# Mutations at the binding interface of a nanobody against a bacterial biotin carboxyl carrier protein

## The target and its site

The target was the biotin carboxyl carrier protein of bacterial acetyl-CoA carboxylase, which carries the enzyme's biotin cofactor. The sequence modelled may be one domain of it.

Target sequence: MDIKEIKQLMEAFAKNGLTKLELTNGDFSIKLKKEVSEVKVVQAGEPVHVPSVTPAKVETVEEKEEGDENLIYITSPIIGTFYRAPSPDSDPYVEVGSRVKKGDVLCIVEAMKIMNEIESEYDGVIVKIFPKNAEAVEYGQKLFALKPE

The binder was a nanobody, a single antibody domain that contacts its target mainly through three loops (CDRs).

Starting nanobody sequence: QVQLVESGGGSVQAGGSLRLSCAASGSIDSLKAMAWFRQAPGKGREGVAVIQDSTYYADAVKGRFTISQDNAKNTLYLQMNSLKPEDTAMYYCAAGKYYPPRQRLFSADFYDYWGQGTQVTVSS

Predicted complex (target, then binder):
């Protein structure tokens, strides 16, 4: 890949609000990361009371895992844009509370103009949908939480 | 527990109309979707119309049938217009505790409660 293509990829990465991108193409590999932090005006005298290590963020992640330890997660097999429906004017494939069976389509992840249907690998009930429609998702990012049947 | 009781079936000439009703009772507050299915003799049960956040119709009845619901009376309706002999079937009311996936809206496996059915016969 030449420099022009890399610049276009970086622009798309920033424009689409992606936080992490990893591309490997034969002997070429590129990794882009944007740290998701509150970039406020952070002064050199960072207060000891900065809540950046507060349990709130840990609790949020733990709530997803702690509240439902028997959950199964469906993750994205690729980097792309998450869509809940087959087209902008269609109803979503599933909602929170939908019962699904193995092979049911849950969403689309679009990459490079290719629409990839993400199917459930398990029978269960959707208890959470993590990304918002049209949100960028990374490889291995959680898309759905299922309670197995 | 949910009980579903259909009514309003009967015989009608082609081109006619019928309105089916389904009275729901019991623990109906937990229901996420309601639907009409039908089964012609010697055939499998097929979905006709579904109501949840929106309404959905099988292609064979789109534009002719209308599903509706009166939550105050806990009643599901199916208005069937321009009836054809192919619409002859036993019509069942169904309800689910979970949303069916969009691609499974008309799959009977996703509905937990069923009525006993009401016969609709359309003569040519």

Residues are numbered sequentially along each chain shown, not by an antibody scheme.

The site combined a strand segment, Val96 to Arg99, with Val100, Val125 and nearby loops. It was chemically mixed: acidic at Asp91 and Asp104, basic at Arg99 and Lys101, and greasy at the valines. In the starting model, the nanobody's CDR2 reached Asp91 through Tyr56, while its long CDR3 covered most of the rest. The structures were computed, and the binding effects reported below, however plausible, are likewise predictions and not measurements.

## Round 1: Arg102→Glu

The first mutation replaced a basic CDR3 residue with an acidic one. In the starting design, the side chain of binder Arg102 hydrogen-bonded to the backbone of target Asp91 and packed against Asp91, Pro92 and Tyr93. Its own backbone also hydrogen-bonded with that of Tyr93.

Carrying Arg102→Glu, the binder was predicted to be severely impaired in binding relative to the best design so far, which remained the starting design. The model gave no reliable placement for Glu102, so its contacts cannot be described. A likely reason is charge: a negative side chain was put beside the negative Asp91.

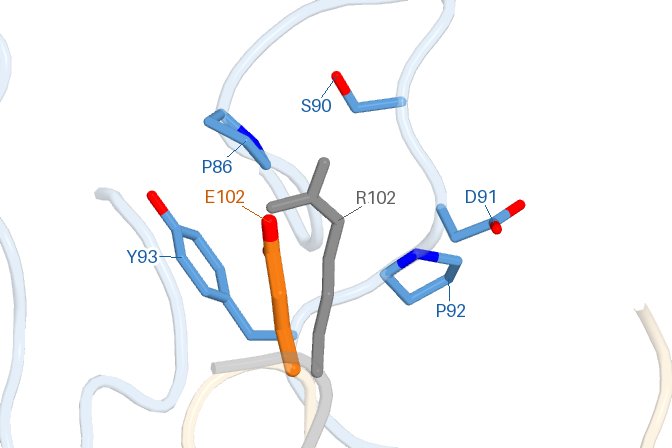
Arg102→Glu, with the old side chain in gray, the new one in orange and target residues, including Asp91, Pro92 and Tyr93, in blue; the variant is laid onto the earlier design's pose. These views use one predicted model apiece and draw its polar contacts as dashes; the discussion ignores those that don't recur across predictions.

## Round 2: Tyr56→Phe, Pro101→Ile and Asp109→Asn

Three mutations were made together in the starting design. Binder Tyr56, in CDR2, hydrogen-bonded to target Asp91 and packed against it. In CDR3, Pro101 packed on Arg99 and Val100, and Asp109 came only marginally near Lys101.

Once these mutations were introduced, the predicted interaction between binder and target weakened greatly, and the starting design was kept. None of the new side chains was placed with confidence. Phe56 lacks the hydroxyl group that tyrosine can use for hydrogen bonding, which may have cost contact with Asp91, but the three effects cannot be separated.

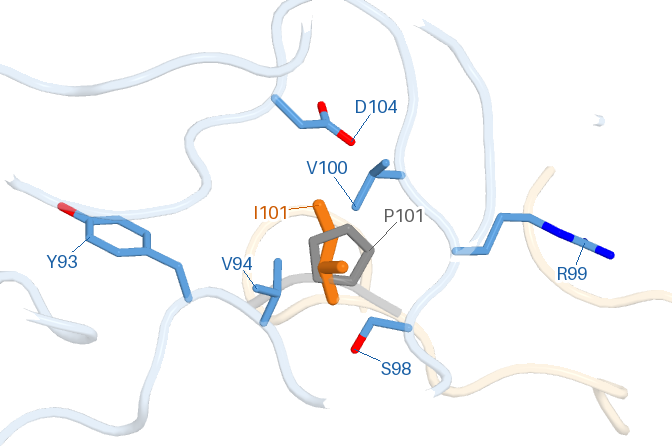
Pro101→Ile, shown with target residues including Tyr93, Arg99, Val100 and Asp104.

## Round 3: Ser54→Val, Tyr98→Thr and Asp112→Glu

This round again began from the starting design. Ser54 in CDR2 had no steady contact with the target. In CDR3, Tyr98 packed on target Arg99 and Val125, and Asp112 formed a salt bridge with Arg99.

When the three mutations were applied, contact with the target was expected to weaken greatly, so the starting design stayed in place. The new contacts could not be resolved. Threonine is smaller than tyrosine and has no aromatic ring, so lost packing at position 98 is a plausible contributor, though not an isolated one.

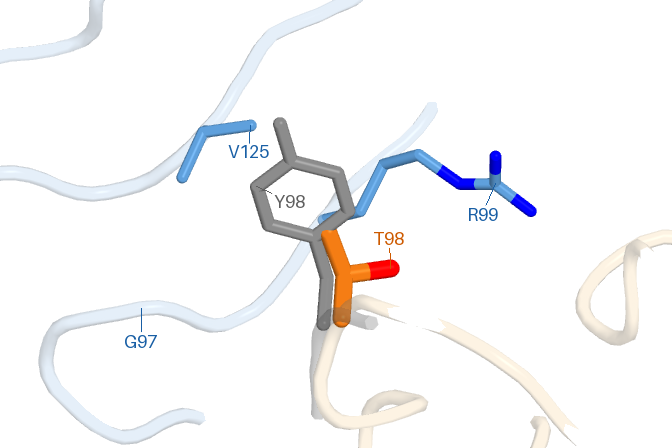
Tyr98→Thr, shown with target residues Gly97, Arg99 and Val125.

## Round 4: Tyr99→Phe, Arg104→Lys and Asp112→Glu

All three mutations fell in CDR3 of the starting design. The backbone of Tyr99 hydrogen-bonded with the backbones of target Gly97 and Arg99, while the residue packed on Gly97 and Ser98. Arg104 packed on Asp104 and formed a salt bridge with it. Asp112 paired with Arg99.

Carrying these mutations, the binder was predicted to be impaired in binding relative to the best design so far, still the starting design. The replacements had no dependable placement. Each was conservative, retaining an aromatic ring or the original charge, so the earlier contacts do not readily explain the loss.

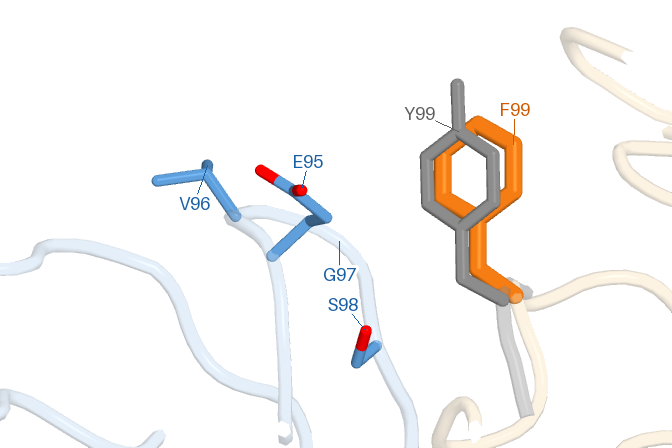
Tyr99→Phe, shown with target residues Glu95, Val96, Gly97 and Ser98.

## Round 5: Arg102→Ile, Gln103→Arg and Asp109→Lys

The starting design was altered at three CDR3 positions. Arg102 made the contacts with Asp91, Pro92 and Tyr93 described in round 1. Gln103 packed on target Tyr93 and Val105, and Asp109 lay at the margin near Lys101.

Once the mutations were introduced, the modelled interaction with the target weakened greatly, and the starting design was retained. No trustworthy arrangement emerged for the new residues. Isoleucine cannot make side-chain hydrogen bonds, so polar contact at position 102 was probably lost; the share due to the other two mutations is unknown.

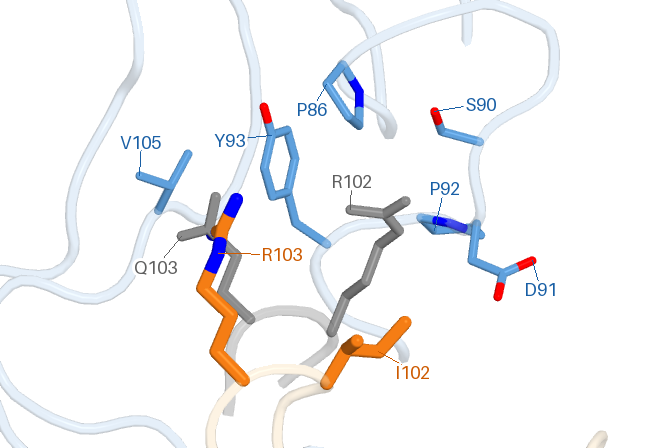
Arg102→Ile and Gln103→Arg, shown with target residues including Asp91, Pro92, Tyr93 and Val105.

## Round 6: Tyr98→Gln, Tyr99→Gln and Pro101→Val

Three neighbouring CDR3 contacts of the starting design were changed. Tyr98 packed on target Arg99 and Val125. Tyr99 packed on Gly97 and Ser98, alongside its backbone hydrogen bonds, and Pro101 packed on Arg99 and Val100.

When these mutations were applied, contact with the target was expected to weaken greatly, leaving the starting design as the best. The model was unsure where the new side chains would sit. Replacing two aromatic residues with polar glutamines may have reduced packing, although the round does not show which mutation mattered most.

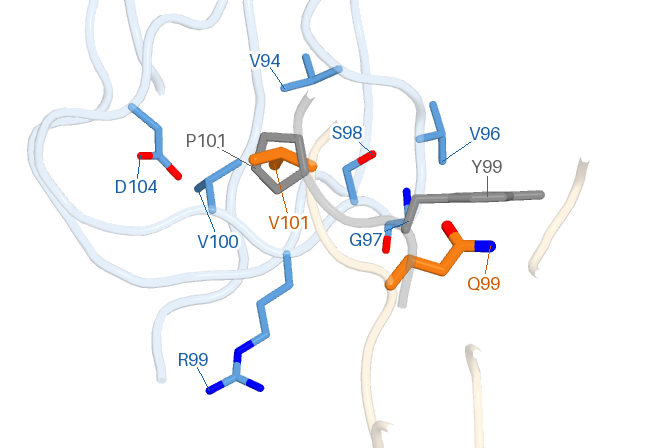
Pro101→Val and Tyr99→Gln, shown with target residues including Gly97, Ser98, Arg99 and Val100.

## Round 7: Ser54→Arg, Tyr56→Arg and Arg102→Thr

This round changed two CDR2 residues and one CDR3 residue of the starting design. Ser54 had no steady contact, Tyr56 hydrogen-bonded to and packed on Asp91, and Arg102 contacted Asp91, Pro92 and Tyr93.

Carrying the three mutations, the binder was predicted to be improved in binding relative to the best design so far, and all three were carried forward. Arg54 and Arg56 both formed salt bridges with target Asp91. The Thr102 side chain hydrogen-bonded to the backbones of Pro92 and Tyr93, the residue packed on Tyr93, and its backbone hydrogen bond with Tyr93 persisted. Opposite charges at Asp91 probably helped, but no single mutation can be credited.

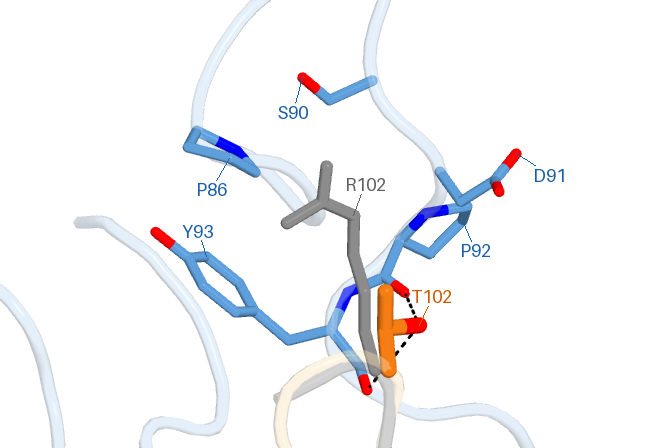
Arg102→Thr, shown with target residues including Asp91, Pro92 and Tyr93.

## Round 8: Arg56→Glu, Phe110→Tyr and Asp112→Tyr

The new best design was the starting point here. Its Arg56 formed a salt bridge with target Asp91, Phe110 packed on Arg99 and Lys101, and Asp112 formed a salt bridge with Arg99.

Once the three mutations were introduced, the predicted interaction between binder and target weakened greatly, and the round 7 design was kept. The new side chains were not confidently positioned. Glu56 would put like charges together at Asp91, and Tyr112 would lack the negative charge that paired with Arg99. Either could have contributed, and the effect of Phe110→Tyr was hidden within the group.

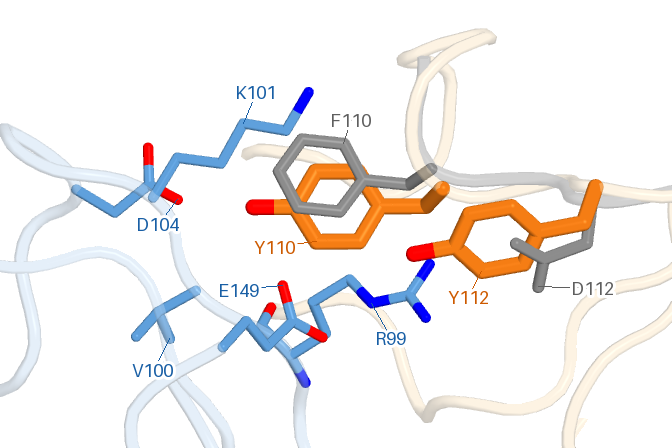
Phe110→Tyr and Asp112→Tyr, shown with target residues including Arg99, Lys101 and Asp104; the variant is laid onto the earlier design's pose.

## Round 9: Pro101→Ala

This single mutation tested the proline that packed on target Arg99 and Val100 in the round 7 design.

When Pro101→Ala was applied, contact with the target was expected to weaken, so the round 7 design remained the best. Ala101 made only slight contact with its surroundings. Nearby, Gln103 gained hydrogen bonds to Asp104 and the backbone of Val105 but lost its packing on Tyr93. Alanine's smaller side chain offers less packing surface, a likely reason for the decline despite the new polar contacts.

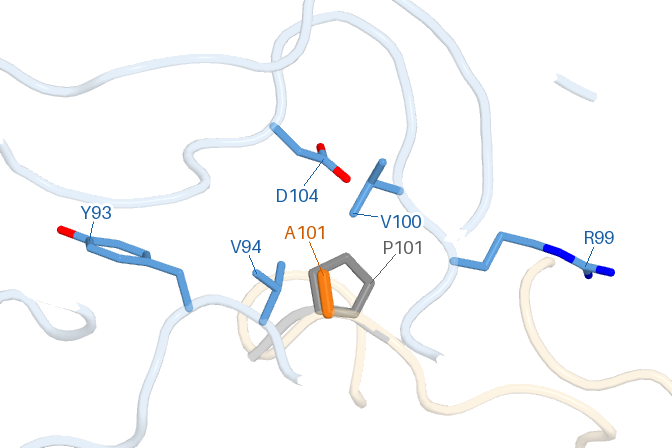
Pro101→Ala, shown with target residues including Tyr93, Arg99, Val100 and Asp104.

## Round 10: Phe110→Tyr

A mutation seen within round 8 was now made alone in the round 7 design. Phe110 packed on target Arg99 and Lys101.

Carrying Phe110→Tyr, the binder was predicted to be greatly improved in binding relative to the best design so far, and the mutation was carried forward. Tyr110 kept the packing on Arg99 and Lys101, extended it to Asp104 and hydrogen-bonded to Asp104. Elsewhere, the Thr102 side chain lost its hydrogen bond to the backbone of Tyr93. The likely benefit was a polar hydroxyl group added to a ring that still packed.

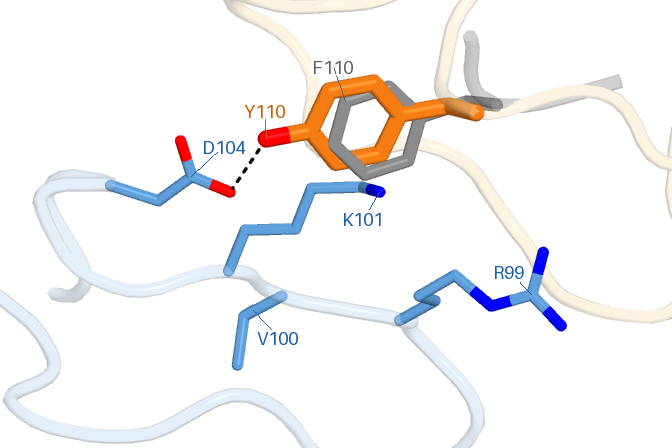
Phe110→Tyr, shown with target residues Arg99, Val100, Lys101 and Asp104.

## Round 11: Asp109→Tyr

In the round 10 design, Asp109 made only marginal contact with target Lys101.

Once Asp109→Tyr was introduced, the modelled interaction between binder and target weakened, and the round 10 design was kept. Yet Tyr109 packed on Lys101, and Thr102 regained its side-chain hydrogen bond to the backbone of Tyr93. These contacts do not explain the predicted loss.

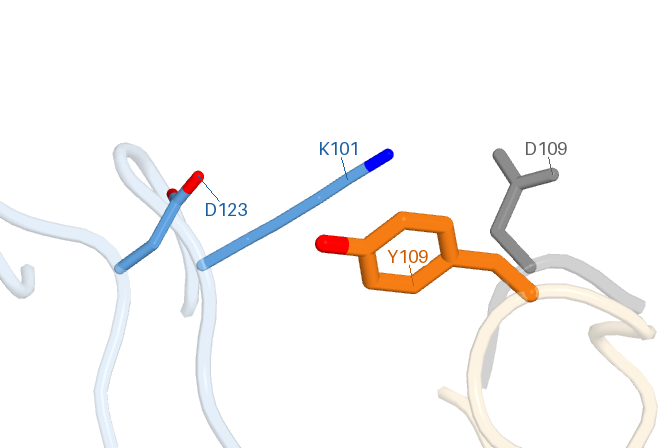
Asp109→Tyr, shown with target residues Lys101 and Asp123.

## Round 12: Asp112→Thr

Asp112 of the round 10 design formed a salt bridge with target Arg99.

When Asp112→Thr was applied, contact with the target was expected to weaken, and the round 10 design stayed the best. Thr112 had no steady contact, and Tyr110 no longer packed on Arg99. Binder Lys97 also moved out of its close, like-charged approach to Arg99. Threonine carries no charge to pair with Arg99, so the missing salt bridge is the likeliest reason.

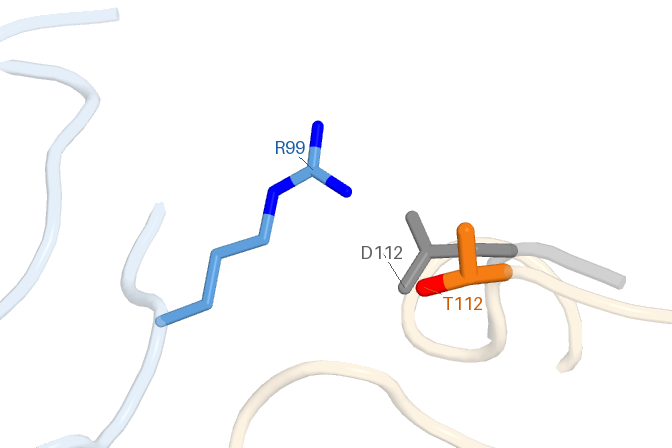
Asp112→Thr, shown with target residue Arg99.

## Round 13: Tyr98→Leu

Tyr98 of the round 10 design packed on target Arg99 and Val125.

Carrying Tyr98→Leu, the binder was predicted to be impaired in binding relative to the best design so far, which was left unchanged. Leu98 still packed on both residues, and the close approach of Lys97 to Arg99 disappeared. The listed contacts therefore do not account for the decline; the loss of the aromatic ring is one possible cause.

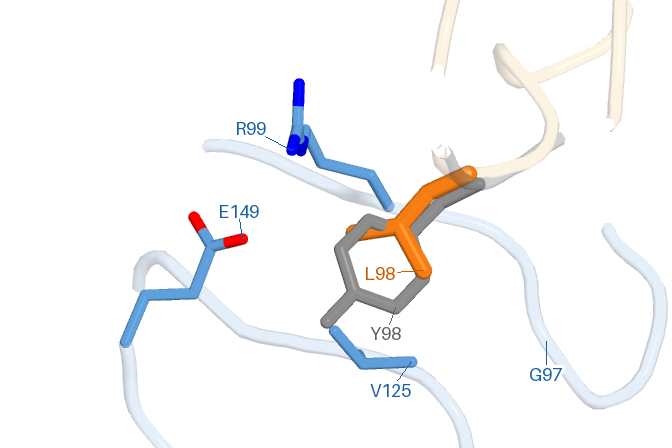
Tyr98→Leu, shown with target residues Gly97, Arg99, Val125 and Glu149.

## Round 14: Lys97→Trp

Lys97 of the round 10 design sat close to target Arg99, a pairing of like charges that looked unfavorable.

Once Lys97→Trp was introduced, the predicted interaction between binder and target weakened, so Lys97 was retained. Trp97 made no steady contact with the target. Removing the apparent repulsion did not help, and the contacts give no clear reason why.

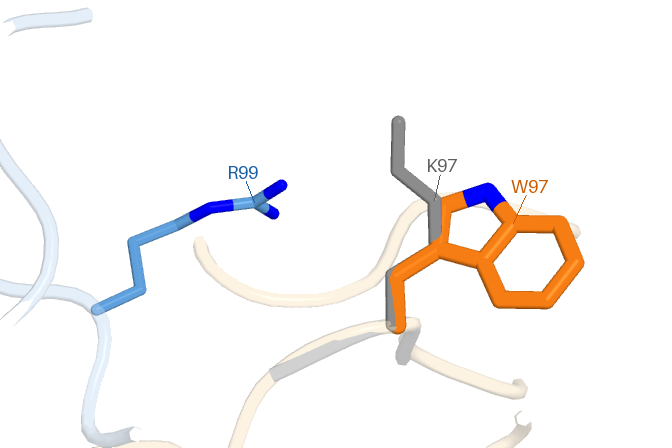
Lys97→Trp, shown with target residue Arg99.

## Round 15: Arg104→Leu

Arg104 of the round 10 design packed on target Asp104 and formed a salt bridge with it.

When Arg104→Leu was applied, contact with the target was expected to weaken greatly, and the round 10 design was kept. Leu104 had no reliable modelled position. Leucine is uncharged and cannot form a salt bridge with Asp104, which probably explains much of the loss.

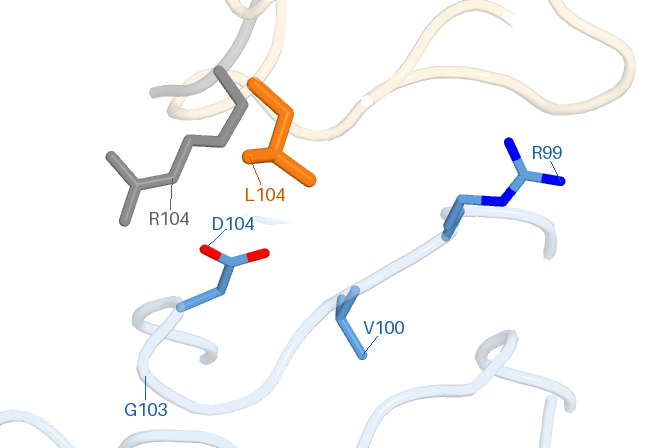
Arg104→Leu, shown with target residues Arg99, Val100, Gly103 and Asp104; the variant is laid onto the earlier design's pose.

## The final design

The best design overall was that of round 10, carrying Ser54→Arg, Tyr56→Arg, Arg102→Thr and Phe110→Tyr. It was predicted to bind far better than the starting design, and its interface was modelled with confidence.

Final nanobody sequence: QVQLVESGGGSVQAGGSLRLSCAASGSIDSLKAMAWFRQAPGKGREGVAVIQDRTRYADAVKGRFTISQDNAKNTLYLQMNSLKPEDTAMYYCAAGKYYPPTQRLFSADYYDYWGQGTQVTVSS

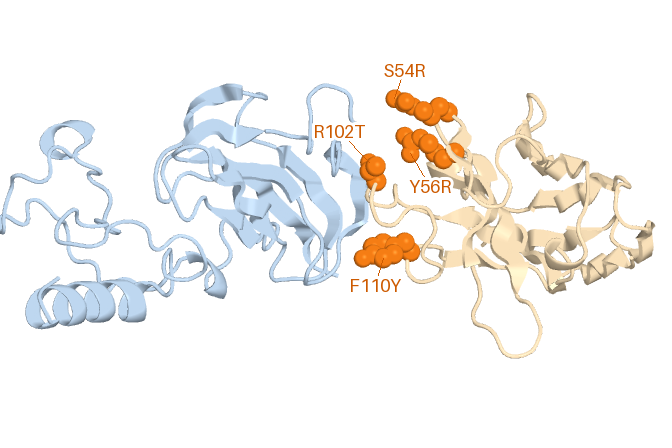
The whole final complex, with the target in pale blue, the binder in pale orange and the side chains that differ from the start as orange spheres.

## What this target wants from a binder

The predictions favored matching charge around the site's edges. Near target Asp91, arginines at binder positions 54 and 56 were favored as part of a group; acidic residues at 56 or 102 appeared only in variants predicted to be much worse. Position 102 accepted a small polar threonine within the improved group, while isoleucine appeared in a much weaker one.

Near target Asp104, the predictions favored arginine at 104 and tyrosine at 110. Leucine at 104 was strongly disfavored; lysine was tried only in a weaker group, so its own effect is unknown. At Arg99, aspartate at 112 was favored over threonine, while glutamate remains unresolved because it was never tested alone.

Along the strand, the predictions favored keeping Tyr98 over leucine and Pro101 over alanine. Tyr99 also appears worth keeping, although its replacements were tested only in groups. Lys97 and Asp109 were better left alone than replaced by large aromatics, even though their contacts do not show why. For this site, the predictions favored aromatic packing combined with well-placed polar and charged groups, and gave no support to adding bulk for its own sake.